# Side-chain changes at a nanobody interface with ribosomal protein YlxQ

The target was ribosomal protein YlxQ.

Target sequence: MPEKNEKWHSLLGLARRAGKVVSGEETVLRAIREQKARVVIMSADASDRTKKTVNDKCNFYKVPIFEASERVTLGQAIGQPPRVLIAVTDSGFAGKLIEWLGPSTRG

Starting nanobody, numbered sequentially along the chain: EVQLVESGGGLVQPGGSLTLSCAASGFTIINYDMAWYRQAPGKKRELVAYIGYNGVTFYMKSVKGRFTISRDNAKNSVYLQMNSLRAEDTAVYYCAAQKPFTPLSYWGQGTLVTVSS

Predicted complex (target, then binder):
């Protein structure tokens, strides 16, 4: 749904402006290890190596992770250059993102 | 055939408790993210609780501290323990599964929970 896609990208932008987003591989991996990441979003065009590394870390540290969008689109949503990895550090924003990125409303 | 079948719904007084169960068949939940959603009359469906294939849980603010999601991969089932129920928890509760990193998802047909004094 176009409205659904636009809303979660806009929500990500709001989270960034609220200071609740970190981006970049090293910074996101640190946020995962330090239990500050509440949800991780990884671009669908991330390399297989990056996908494995990030998935393994999220699994080990028990952080939800979703694969969505492309790096250019994710960067644009937070006013940044292309980003493969984004972590949201606030539970409120994270919950809404999980609601949008989880199981399809159409089934 | 893939199915998710919810059970355990019913009528309960405010402050009471219920346990919802979701039994999966036709696939194993071990590699799936699982979630409970609910839809109250006249409202859009909303996430209640999430449990990842890796056991990570997440709760919406309205239910955190009152509801507990769990999974039992050996029984191919997911549960929602609902405590301190309120009238606003009245809804049809749906179990959902999503294969990580894909749009593939499955939904149950729902179980009704009614909280009334």

All structures and outcomes here were computed, with a prediction rather than an assay deciding each ranking.

## CDR2 and CDR3 side chains

The first trial introduced Y50V into the binder's CDR2, and the variant ranked lower than the starting design. Tyr50 had rested against Pro64, Phe66 and Ile98 of the target, a nonpolar patch well suited to an aromatic ring. With valine, the complex could not be modelled reliably, so its new contacts were unknown. The short, branched side chain was probably unable to span the same surface.

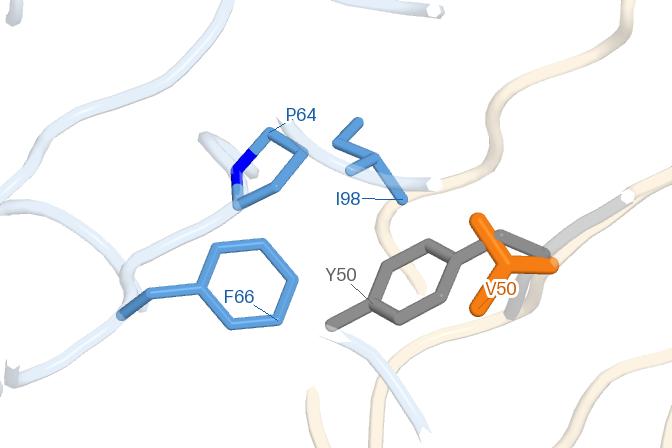
Y50V overlaid on the earlier pose, with the old side chain in gray, the new one in orange, and target residues Pro64, Phe66 and Ile98 in blue. Here and below, any dashes link polar atoms that lie close in one sampled model; the text goes by what most predictions agree on, which may be fewer bonds.

Q98L, in CDR3, also ranked below the starting design. The binder's Gln98 had lain against target Gly102 and Pro103, whereas the leucine variant gave no dependable pose. Leucine is close to glutamine in size but has no amide for hydrogen bonding, which suggested that this target loop favored a polar neighbor.

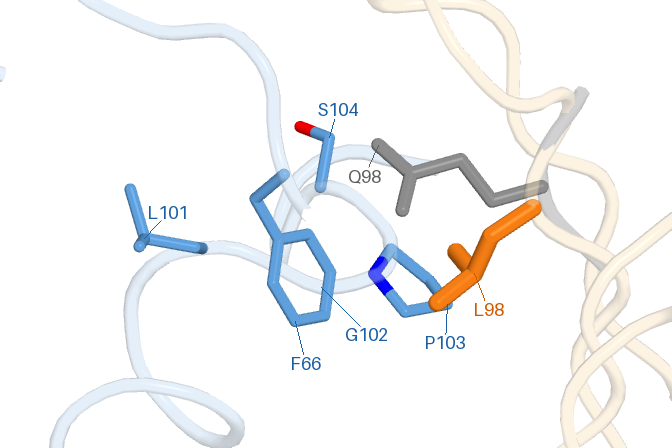
Q98L superimposed on the earlier pose, near target Phe66 and the loop from Leu101 to Ser104.

The CDR3 mutation P103K ranked higher, and this variant became the current lead. Neither proline nor lysine at binder position 103 made a persistent contact with the target in this comparison, so the contacts did not explain the gain. Replacing proline frees the backbone and lysine adds a positive charge, either of which might have contributed.

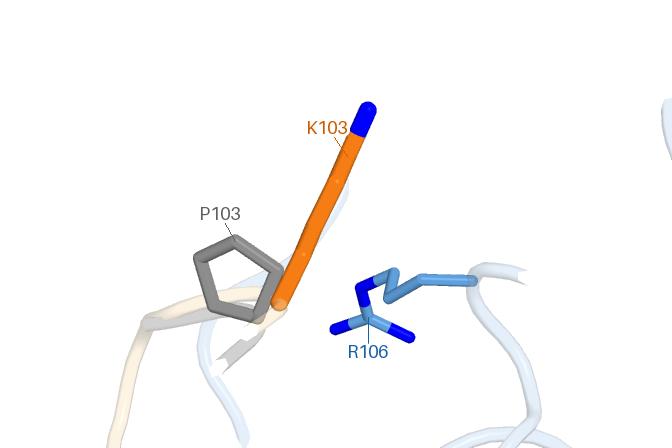
The binder mutation P103K, shown with target Arg106.

With V56A added in CDR2, the design ranked far higher and took over as the current lead, now carrying both Lys103 and Ala56. Alanine touched the same target residues as valine had, namely Lys62, Val63 and Pro64, while the binder's nearby Asn54 gained a hydrogen bond from its backbone to target Lys62. Removing two methyl groups plausibly let CDR2 settle closer to this target loop without giving up any packing partner.

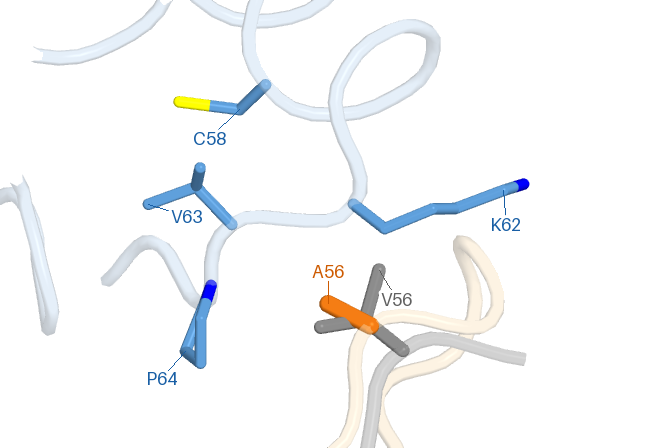
V56A beside target Cys58, Lys62, Val63 and Pro64.

F101H, in CDR3, left the ranking essentially unchanged and was not retained. In the current lead, the binder's Phe101 packed against target Phe66 and Glu67. Histidine kept the contact with Glu67 and formed a hydrogen bond to its backbone, but no longer lay against Phe66. A polar interaction with the target strand appeared to compensate for the lost aromatic packing.

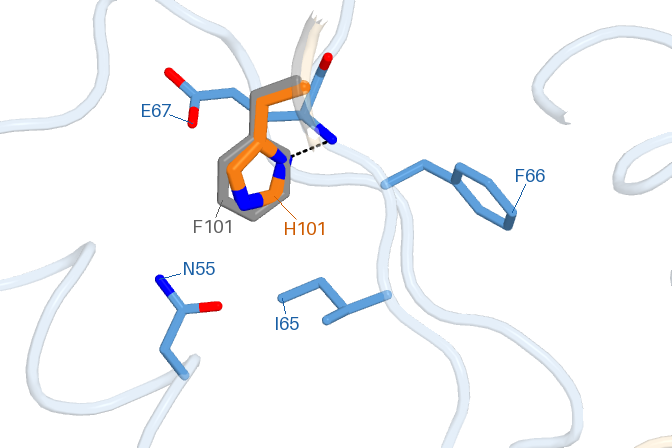
F101H with target Asn55 and the strand residues Ile65, Phe66 and Glu67.

## Around target Phe66 and the binder's CDR1

The next trial combined D33R in CDR1 with Y50V in CDR2, and the pair ranked far lower than the current lead. The binder's Asp33 had only grazed target Phe66, and arginine packed against it more fully. Val50, however, lost the tyrosine's contacts with target Pro64 and Phe66 and scarcely reached Ile98, while the binder's Phe101 also came away from Phe66. Poorer coverage of the nonpolar patch was a likely cause, consistent with the first trial, although the arginine's own effect was not isolated.

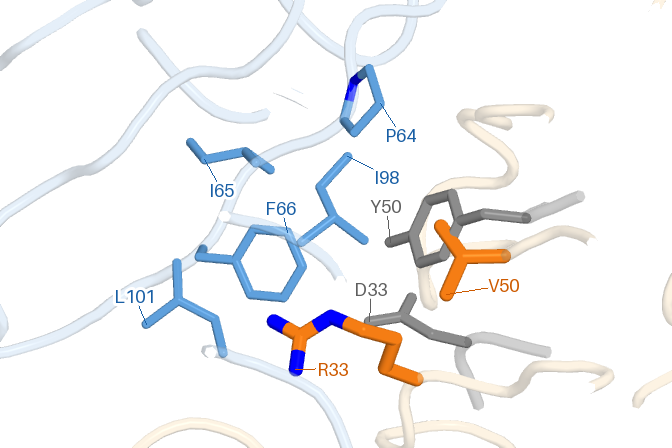
D33R and Y50V with target Pro64, Ile65, Phe66, Ile98 and Leu101.

Y50K likewise placed the design far below the current lead. No reliable pose emerged to show what replaced the tyrosine's contacts with target Pro64, Phe66 and Ile98. Lysine has more reach than valine, but it is flexible and ends in a charge that is costly to bury. The result suggested that length could not substitute for a flat ring on this surface.

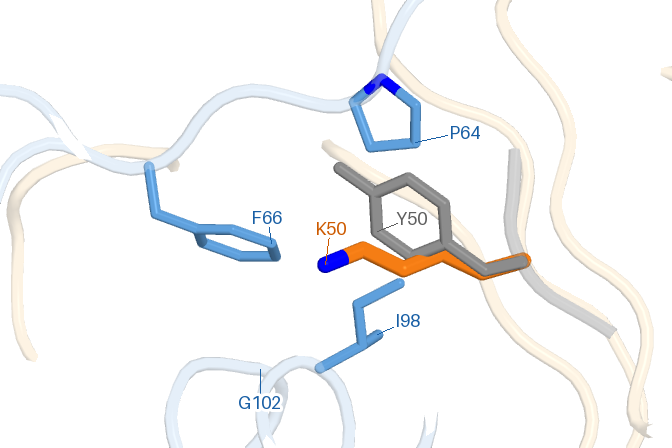
Y50K laid over the earlier pose, beside target Pro64, Phe66, Ile98 and Gly102.

In CDR1, I30S ranked about level with the current lead, which therefore kept its isoleucine. Neither side chain at binder position 30 touched the target consistently. That a bulky hydrophobic residue could give way to a small polar one with so little effect was consistent with a position outside the interface.

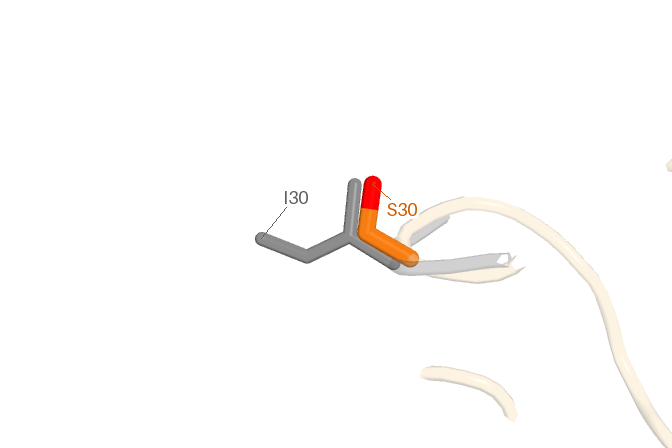
I30S, with no target residue near enough to be drawn.

## Facing the target loops at Pro64 and Pro103

The CDR2 mutation A56W ranked far lower than the current lead. Tryptophan retained the alanine's contacts with target Lys62, Val63 and Pro64 and extended to Phe66, but its neighbors shifted. The binder's Tyr50 left target Pro64 and picked up Gly102 and Pro103, and the binder's Phe58 lost its contact with target Ser91. The large indole seemed to have displaced CDR2 from its earlier fit, at a cost that its own added contact could not repay.

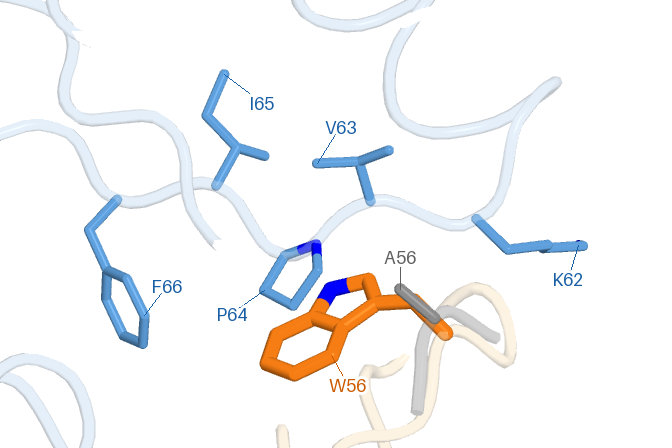
A56W against the target segment from Lys62 to Phe66.

At the base of CDR3, A97K also produced a far lower ranking. Both alanine and lysine made only glancing contact with target Pro103, but the adjacent binder residue, Gln98, lost its hydrogen bond to the backbone of target Gly102. The effect was therefore probably indirect, with a long, charged side chain disturbing the part of CDR3 that positioned the glutamine.

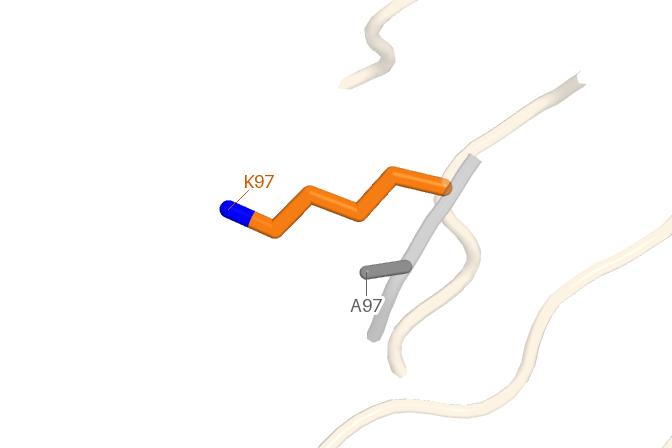
A97K in the binder, with no target residue within drawing range.

S105T, toward the other end of CDR3, made no appreciable difference to the ranking and was not carried forward. Threonine, like serine, lay against target Pro103 and hydrogen-bonded to the backbone of target Ser104, as its conserved hydroxyl allowed. Around it, the binder's Asp33 and Ala35 gained packing against target Pro103, and binder Tyr37 formed a hydrogen bond to that proline's backbone. Meanwhile the binder's Ala96 and Trp107 lost contact with the same proline, and its Phe101 left target Phe66. These gains and losses apparently balanced.

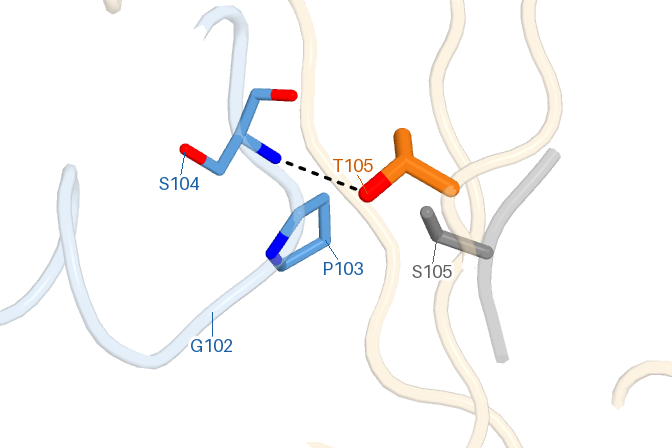
The binder mutation S105T next to target Gly102, Pro103 and Ser104.

The variant carrying A96V, at the start of CDR3, ranked lower than the current lead. Alanine and valine both packed against target Pro103, so the contacts offered no clear explanation. One possibility was that a branched side chain crowded a space that a single methyl group already filled adequately.

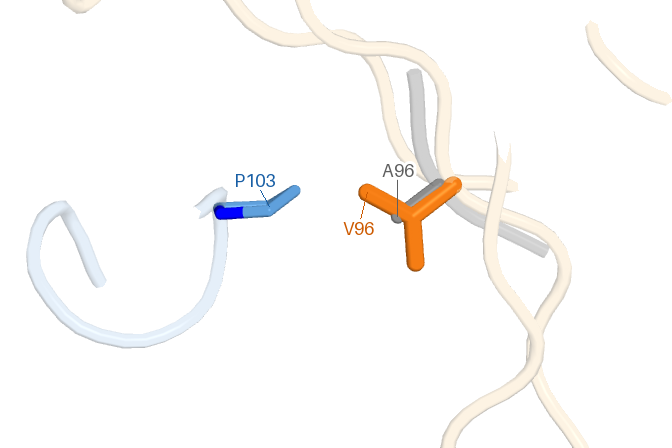
A96V beside target Pro103.

Together, the CDR2 mutations Y50V and N54V ranked far below the current lead. The binder's Asn54 had packed against and hydrogen-bonded to target Asn59, with a further bond from its backbone to target Lys62, while Tyr50 had covered target Pro64, Phe66 and Ile98. The double variant could not be placed on the target with confidence. Valine could supply neither the ring nor the amide, but Y50V had already been unfavorable alone, so the contribution of N54V remained uncertain.

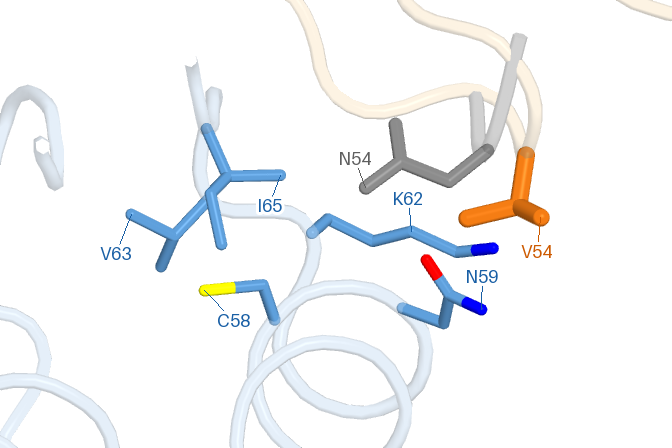
N54V from the double variant, overlaid on the earlier pose near target Cys58, Asn59, Lys62, Val63 and Ile65.

A97T, in CDR3, ranked lower than the current lead. Threonine only brushed target Pro103, as alanine had, and the binder's Tyr37 gained a hydrogen bond to that proline's backbone. These contacts did not account for the decline. Taken with the larger drop for lysine, the result suggested that binder position 97 had little tolerance for added bulk or polarity.

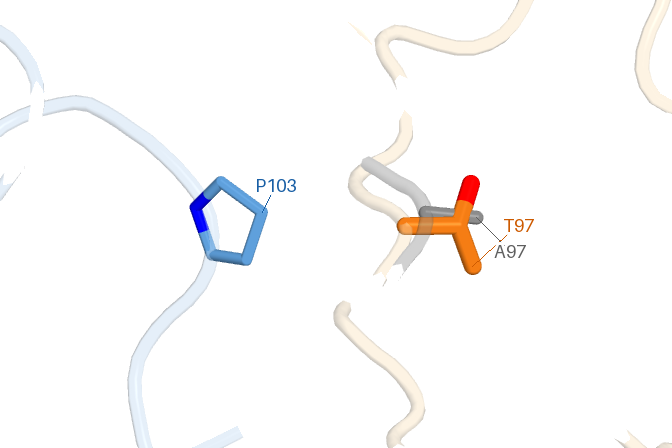
A97T shown with target Pro103.

Back in CDR2, A56R gave a far lower ranking. Arginine kept the alanine's contacts with target Lys62, Val63 and Pro64 and added Asn59 and Ile65. Its positive charge may have been unwelcome near target Lys62, but size was the simpler inference, because uncharged valine and tryptophan had also ranked well below alanine. Touching more of the target had again failed to improve the design.

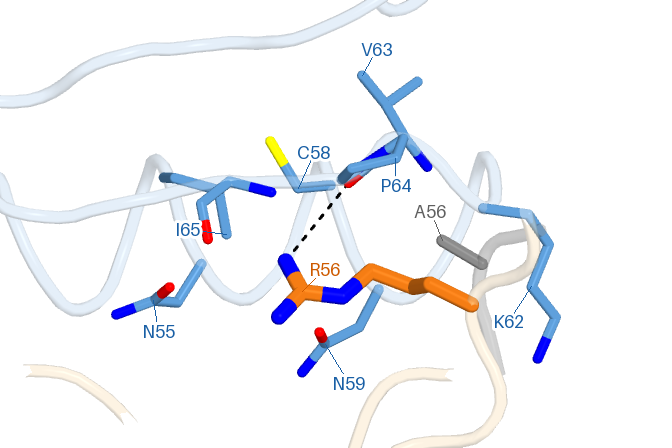
A56R among target Asn55, Cys58, Asn59 and the segment from Lys62 to Ile65.

A trial pairing A56V with its CDR2 neighbor T57I ranked lower than the current lead. Valine met target Lys62, Val63 and Pro64 just as alanine did, whereas isoleucine lost the threonine's marginal contact with Pro64. The binder's Tyr50 also parted from Pro64, although its Ala35 gained packing against target Pro103 and its Tyr37 bonded to the backbone of target Glu99. The decline agreed with the earlier preference for alanine over valine, but the effect of T57I could not be separated with certainty.

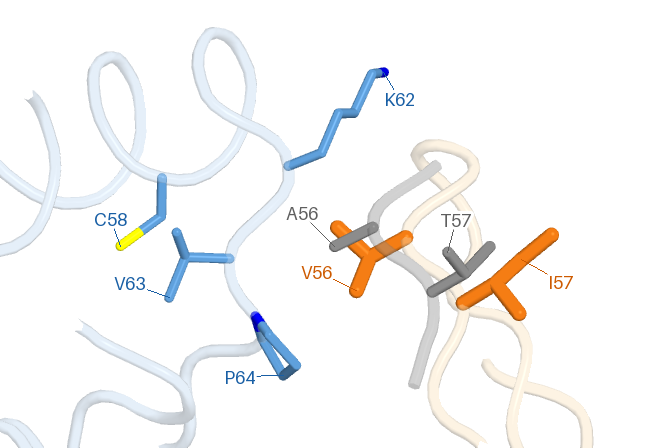
A56V and T57I near target Cys58, Lys62, Val63 and Pro64.

## The CDR2 aromatic residues and neighboring CDR1

Y50W ranked on a par with the current lead, and tyrosine was kept. Tryptophan covered the same target residues, Pro64, Phe66 and Ile98. Set against the valine and lysine variants, this implied that a broad aromatic face was the important feature at binder position 50, and that the tyrosine hydroxyl was not specifically required.

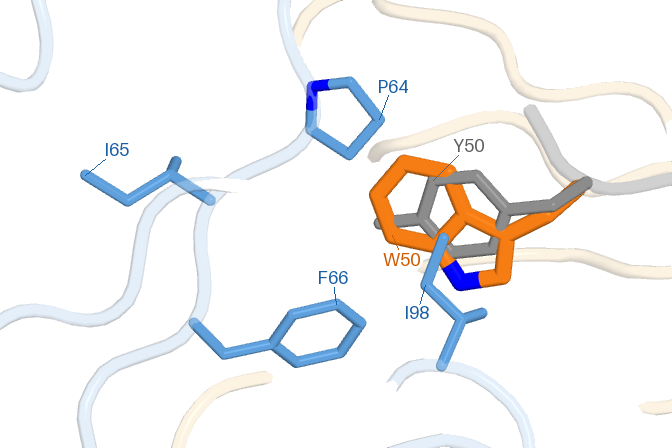
Y50W against target Pro64, Ile65, Phe66 and Ile98.

The combination of D33N in CDR1 and Y53F in CDR2 ranked higher, and both mutations passed into the current lead. Where the binder's Asp33 had skimmed target Phe66, Asn33 packed against target Pro103. The binder's Tyr53 had lightly touched target Asn55 and Asn59, and phenylalanine kept only the slight contact with Asn55. New hydrogen bonds ran from binder Tyr37 to the backbone of target Pro103 and from binder Asn54 to the backbone of target Val63. Removing a charge and a hydroxyl while largely preserving shape may have made the surface easier to bury, but neither mutation was tested alone, so the gain could be assigned only to the pair.

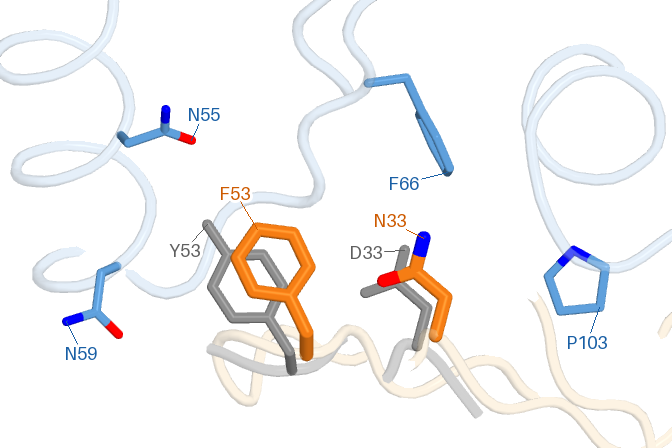
D33N and Y53F with target Asn55, Asn59, Phe66 and Pro103.

## The interface as a whole

The best design overall carried D33N, Y53F, V56A and P103K. It ranked far higher than the starting nanobody, and its interface was predicted with confidence.

Final sequence: EVQLVESGGGLVQPGGSLTLSCAASGFTIINYNMAWYRQAPGKKRELVAYIGFNGATFYMKSVKGRFTISRDNAKNSVYLQMNSLRAEDTAVYYCAAQKPFTKLSYWGQGTLVTVSS

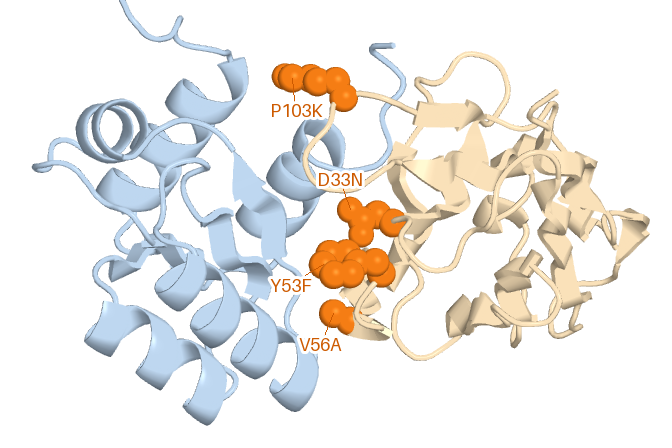
The final complex, with the target in pale blue, the binder in pale orange, and the side chains that differ from the start as orange spheres.

On the target's nonpolar patch of Pro64, Phe66 and Ile98, the predictions favored an aromatic residue at binder position 50, either tyrosine or tryptophan. Beside it, they favored a small side chain at position 56, where alanine fitted against target Lys62, Val63 and Pro64 while binder Asn54 hydrogen-bonded to the same loop. The binder's Phe58 and Leu47 extended the interface over the target helix bearing Ile98, although neither was varied.

The other main site was the target loop around Pro103, which was enclosed by the binder's Asn33, Ala35, Tyr37, Tyr50 and Gln98, with binder Trp107 lying against target Ser104 and Thr105. Here the predictions favored alanine at binder positions 96 and 97 and glutamine at 98, which in the final model hydrogen-bonded to the backbone of target Leu101. Asn33 was favored jointly with Phe53. Lysine was preferred to proline at binder position 103 and formed a salt bridge with target Glu6 in the final model, though that contact had not been evident when the mutation was introduced.

Binder positions 30, 101 and 105 tolerated the substitutions tried without benefiting from them. The changes to avoid, according to the predictions, were valine or lysine at position 50, leucine at 98, and side chains larger than alanine at 56, 96 or 97. Overall, the modelled interface favored aromatic cover over the nonpolar patch, polar groups able to reach the target backbone, and small residues where space appeared limited.